Engineer: The target is the GTP-dependent dephospho-CoA kinase from Thermosphaera aggregans.

Target sequence: MASAGRSIPCLKPPDHLRKALSLPQGKLYVSDKQAITGLSCDAAVGDVVSRNHYARIRVVDYKTKRNIPTGKGPAGSRVFRVVNPPGCVSLNSFTIGFLKGEHVVEVIGEEDLLVFPLALPSTGVSSIIYGQPNVGVVELDARGIRILKLLKTFKPVNGFI

Starting minibinder sequence: SFFSNEYFSEENRQKPVAFMLFLMARVFKDDPDFKKVIEIAIKEGLIKSPDDDFDKKKEIYKLYKTNPEFSELVEKLVKLMQ

Backbone model:
């Protein structure tokens, strides 16, 4: 859907951090279906891993046709919607770092960089899983991330959606 | 929004105000309204400079609740973050 020309304030990670994220940043589970029996986590980022695993917070953009049914997760899950332009983290997306309880975060845009808001200590999230294309699932320990220090290296940009 | 009743409990709102200032310092450092927010926070002894970590979360939230000029400016800036 074409945007109305709207720009929103975002933070863009430095190139070296983006390159590092293209490599597994934690325990790697090899799976061509991105489904690991018995694996659960505090948060899941991506349509396939969110559909295949339990997580308190599930971040999806619904571009994979095998959607989470009706956009509603387990009983009691609330839907929280954010707009996140490609290549950056919109300031509004950081609100997910303060969600309590079970949520499905529906992203208009791209969801992969939302691992950064999820790493905020306020989330209570320790483990994050995300899909590694053509390889499997990565389980990231968010407690090892010095998120405020990392965020100081991000550059302000205007994102378009 | 960060302050919507729909998404956050009152307890959770204490934490977002300080973090919102942290984000604003990254994006709105030259904005006149943000500069005034920072001037107020420095005057109240809650931060030393715009490069602060904004770690006095409860004190910043108390300022937000008790100083109308501060809260109006913060709310105006929050709308620009959306």

Analyst: Every structure and outcome here is a computed prediction, not a measurement.

Engineer: The first trial is R13G, in the binder's first helix. What happens?

Analyst: It is expected to help, so R13G enters the baseline. Neither arginine nor glycine holds a steady contact with the target. Nearby, binder K15 leaves target F98 and no longer sits close to target K100. Easing that repulsion between positive charges may contribute, though the link is indirect.

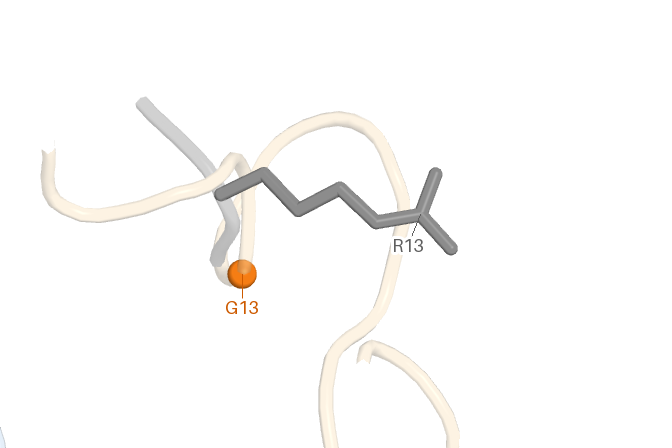
R13G with the old binder laid onto the new pose and no target residue near enough to draw; close-ups show old side chains in gray, new ones in orange and target residues in blue. Each close-up shows one of several predicted models, with close polar atoms joined by dashes; the discussion ignores those that don't recur across predictions.

Engineer: What about Y7D, in the loop before that helix?

Analyst: Little change is predicted, and the baseline keeps tyrosine. Y7 lies against target R78, F80, L99 and H103. Aspartate gives up L99 but forms a salt bridge with R78, a hydrogen bond to H103 and a backbone-to-backbone hydrogen bond with target K100. The polar gains may just offset the lost ring.

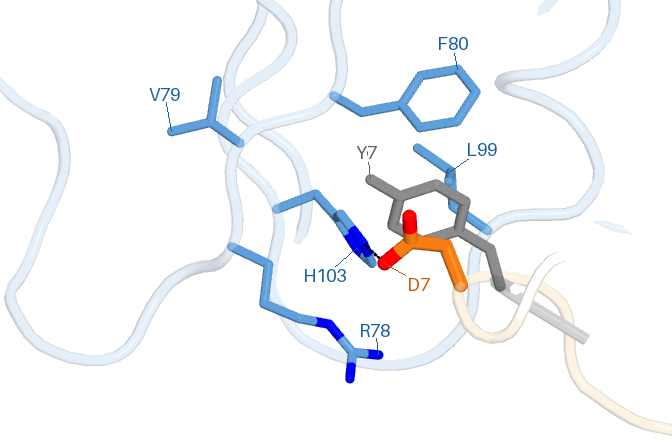
Y7D beside target R78, F80, L99 and H103.

Engineer: And P16M, in the first helix?

Analyst: That should help, and it is carried forward. Proline touches only target F98, while methionine reaches T95 as well. Binder F8 also settles against target F80 and L99, and binder Y7 gains a backbone hydrogen bond with target K100. A longer nonpolar side chain probably fills this patch better.

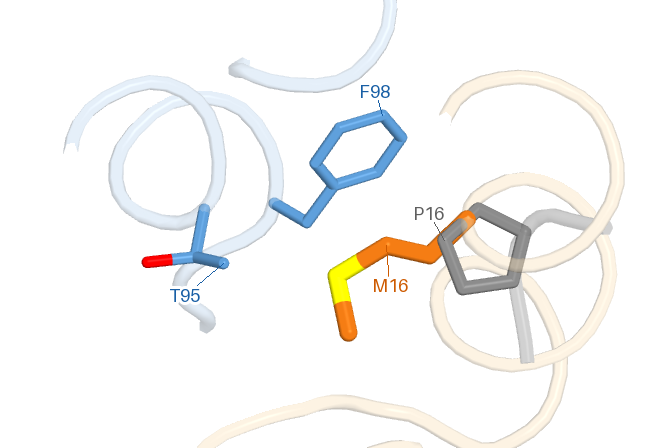
P16M beside target T95 and F98.

Engineer: How does Y7D fare with M16 in place?

Analyst: Again it is expected to make no real difference, so Y7 stays. Aspartate trades packing on target L99 for the R78 salt bridge and H103 hydrogen bond, while both residues make the backbone bond to K100. This site seems to accept either aromatic packing or charge pairing.

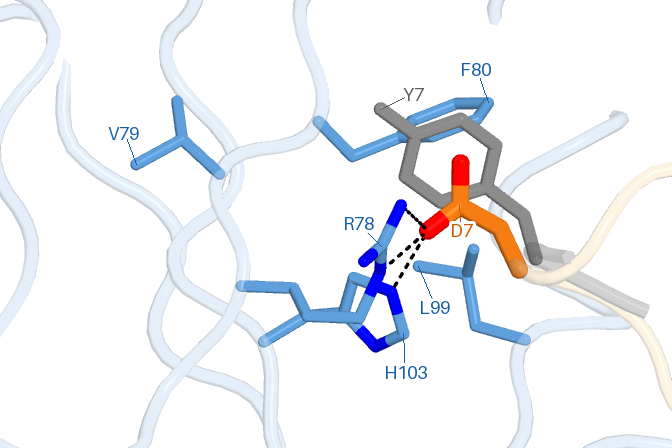
Y7D on the M16 baseline, with target R78, F80, L99 and H103.

Engineer: What does F2R/L23I do, changing the N-terminal loop and the first helix?

Analyst: The pair is expected to hurt badly and is dropped. Binder F2 rests on target T95, whereas arginine moves to F80 and hydrogen-bonds to the backbone of R81. At binder position 23, isoleucine keeps target L91 but swaps F94 for L11. Binder V27 also loses target P9. Disturbed nonpolar packing is a plausible cause, but neither mutation can be blamed individually.

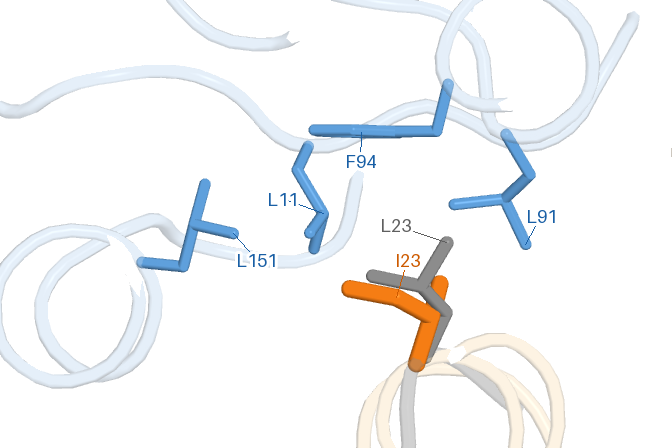
L23I beside target L11, L91, F94 and L151.

Engineer: What about N12Y, near the start of the first helix?

Analyst: The prediction is that it hurts, so N12 remains. Asparagine hydrogen-bonds to the backbone of target F98 and S122 and also lies against F98. Tyrosine keeps only the packing, and binder Y7 loses its hold on target F80, L99 and K100. The small amide probably anchors this region in a way a bulky ring cannot.

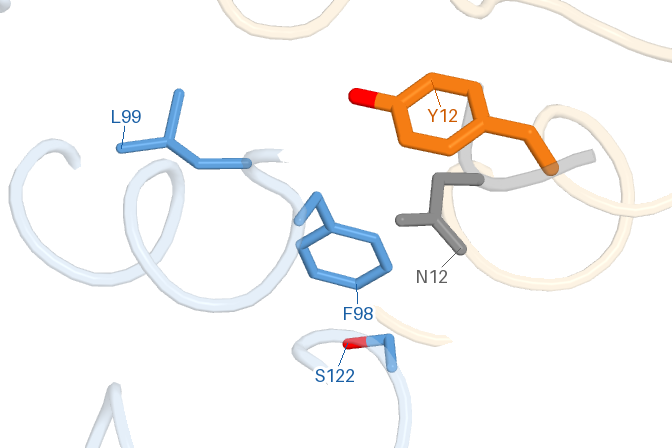
N12Y beside target F98, L99 and S122.

Engineer: And R26V/M81V, in the first and fourth helices?

Analyst: Together they are expected to hurt, and neither is kept. Binder R26 only grazes target L11, L151, K152 and P156, while valine settles on P156. At binder position 81, valine keeps target L91 but exchanges P9 for N92. Binder M20 loses target F94 and T95. Shorter side chains may cover the surface less well, but their separate effects are unknown.

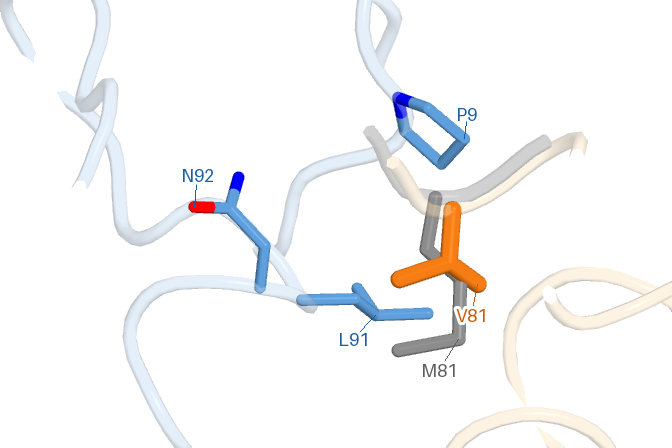
M81V beside target P9, L91 and N92.

Engineer: F19Y adds a hydroxyl in the middle of the first helix. What follows?

Analyst: It looks neutral in the predictions, and F19 stays. Phenylalanine sits among target F94, F98, L120, L148 and L151. Tyrosine loses F94 and L151 but reaches P121 and hydrogen-bonds to its backbone. Finding a partner for the hydroxyl may compensate for the lost hydrophobic contact.

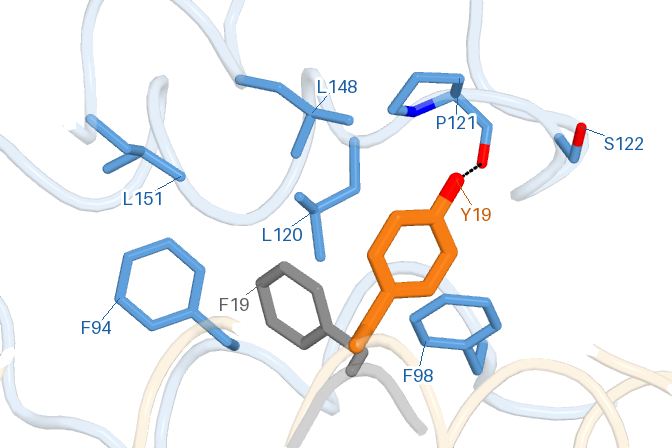
F19Y among target F94, F98, L120, P121, L148 and L151.

Engineer: What about Q82K, at the binder's C-terminus?

Analyst: No appreciable effect is expected, so the baseline stands. Glutamine and lysine both merely brush target I8 and N92, which probably leaves the added charge with little to act on.

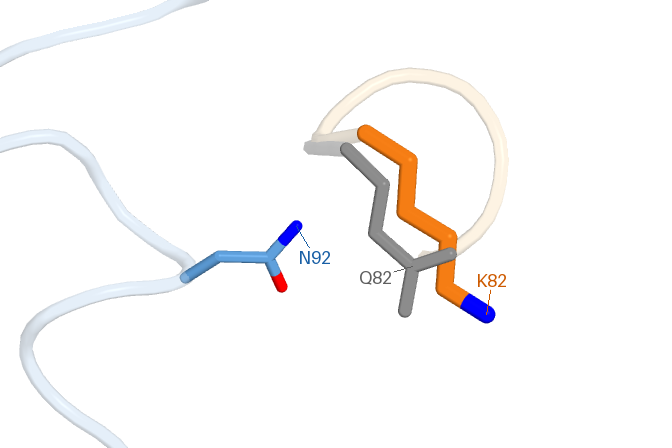
Q82K near target N92.

Engineer: How does E6L/S9K do, in the N-terminal loop?

Analyst: This pair is predicted to hurt and is set aside. Binder E6 makes a backbone hydrogen bond to target R78, whereas leucine lies on F80. Binder S9 touches target K100, but lysine finds no steady partner. Binder Y7 also loses target K100 and H103. Removing a negative charge and adding a positive one may suit R78 and K100 poorly, though the mutations are not tested apart.

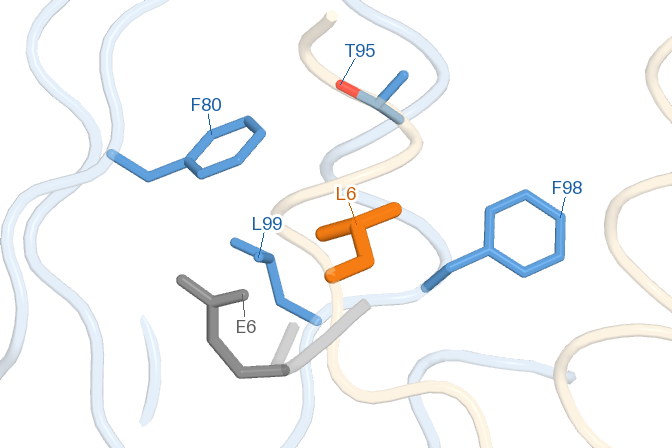
E6L with the old binder laid onto the new pose, beside target F80, T95, F98 and L99.

Engineer: And M16G, back in the first helix?

Analyst: Glycine is expected to hurt, so methionine is retained. M16 covers target T95 and F98, while glycine hardly reaches F98, and binder F8 and M20 lose T95 too. Methionine outperforming both proline and glycine suggests that nonpolar reach matters here, perhaps along with its better helix-forming tendency.

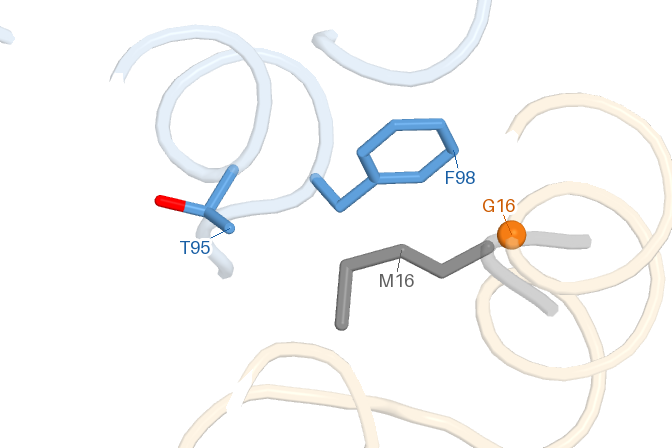
M16G beside target T95 and F98.

Engineer: What does M81Y do in the fourth helix?

Analyst: The predicted result is essentially unchanged, and M81 stays. Tyrosine keeps target L91 and exchanges P9 for N92, while binder F28 gains L91. Valine made the same exchange, so that shift alone is unlikely to explain the R26V/M81V result.

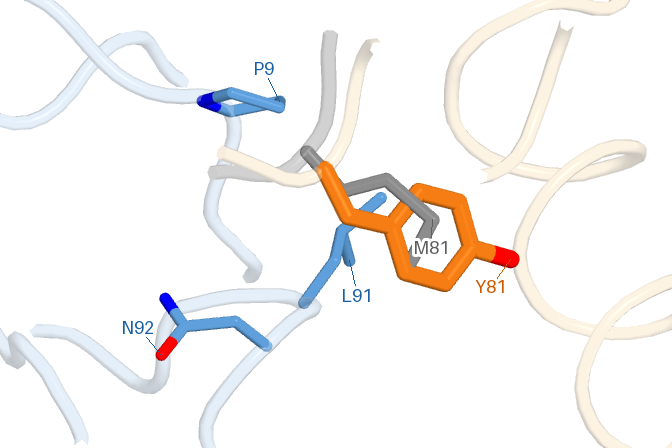
M81Y beside target P9, L91 and N92.

Engineer: What about Y7D/L80K, pairing the loop mutation with one in the fourth helix?

Analyst: The combination is expected to help, and both join the baseline. D7 again pairs with target R78 and hydrogen-bonds to H103. Binder position 80 only skims target P9, whether leucine or lysine. Nearby, binder M81 gains packing and a backbone hydrogen bond with target N92, and binder V27 reaches target P156. Since Y7D alone is neutral, L80K or the pairing seems to matter, but lysine's own contacts do not explain the gain.

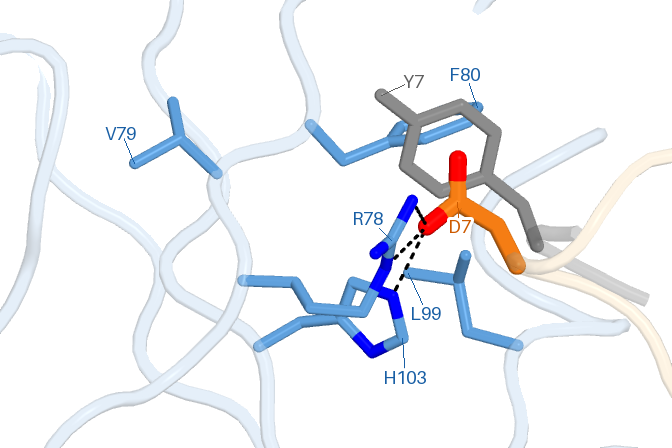
Y7D, made together with L80K, beside target R78, F80, L99 and H103.

Engineer: And F8H, next to that aspartate?

Analyst: It is expected to hurt, so F8 is kept. Phenylalanine nestles among target F80, T95, F98 and L99, while histidine holds no steady contact. Binder D7 also loses target F80 and its hydrogen bonds with K100 and H103. The smaller, more polar ring probably fails to pin the loop to this hydrophobic patch.

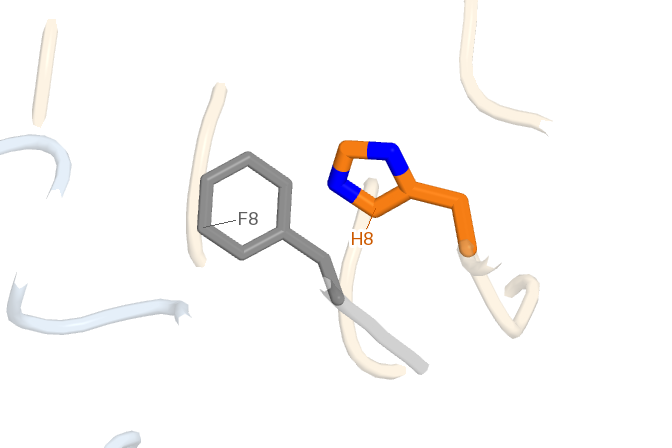
F8H, with the old binder laid onto the new pose and no target residue near enough to draw.

Engineer: What happens with L23Y, in the first helix?

Analyst: It should neither help nor hurt much, and leucine remains. Tyrosine keeps target L91 and swaps F94 for L11, just as isoleucine did. That swap is therefore unlikely to account by itself for the large predicted loss with F2R/L23I, although F2R is never isolated.

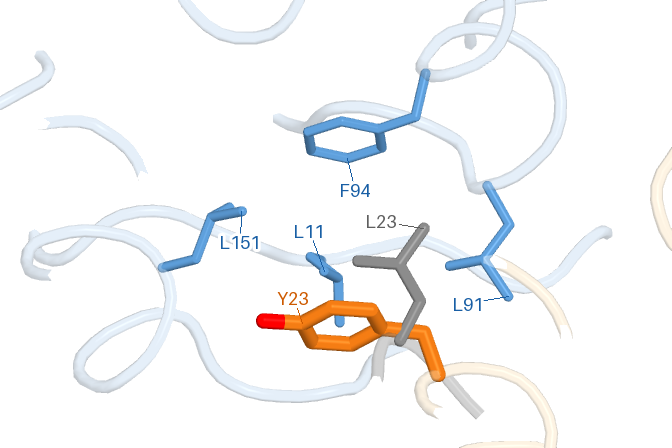
L23Y beside target L11, L91, F94 and L151.

Engineer: Which design comes out best overall?

Analyst: The one carrying Y7D/R13G/P16M/L80K. It is predicted to be far better than the start, with a confidently modelled interface.

Final sequence: SFFSNEDFSEENGQKMVAFMLFLMARVFKDDPDFKKVIEIAIKEGLIKSPDDDFDKKKEIYKLYKTNPEFSELVEKLVKKMQ

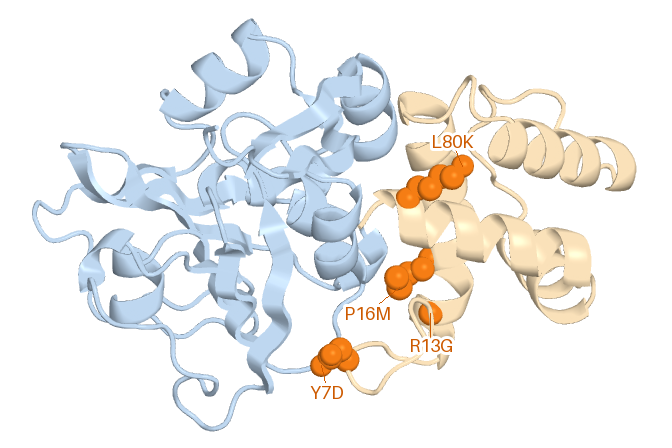
The final complex, with the target in pale blue, the binder in pale orange and side chains that differ from the start as orange spheres.

Engineer: So what does this target want from a binder?

Analyst: The predictions favor a nonpolar face held by polar contacts at its edges. Binder F8 and M16 cover the patch around target T95 and F98, calling for a hydrophobic ring and a long nonpolar side chain respectively. Binder F19 fills the site lined by target F94, F98, L120, L148 and L151, where tyrosine is also tolerated. Binder L23, V27 and M81 gather around target L91, with room for tyrosine at 23 or 81.

At the edges, the models favor asparagine at binder position 12, bonding to the backbone of target F98 and S122. Binder E6 and D7 pair with target R78, although tyrosine also serves at 7, and binder D53 pairs with target K152. G13 and K80 belong to the best design despite having little or no target contact.

The predictions argue against histidine at binder position 8, tyrosine at 12, and glycine or proline at 16. They also disfavor R26V/M81V, E6L/S9K and especially F2R/L23I, each as a pair.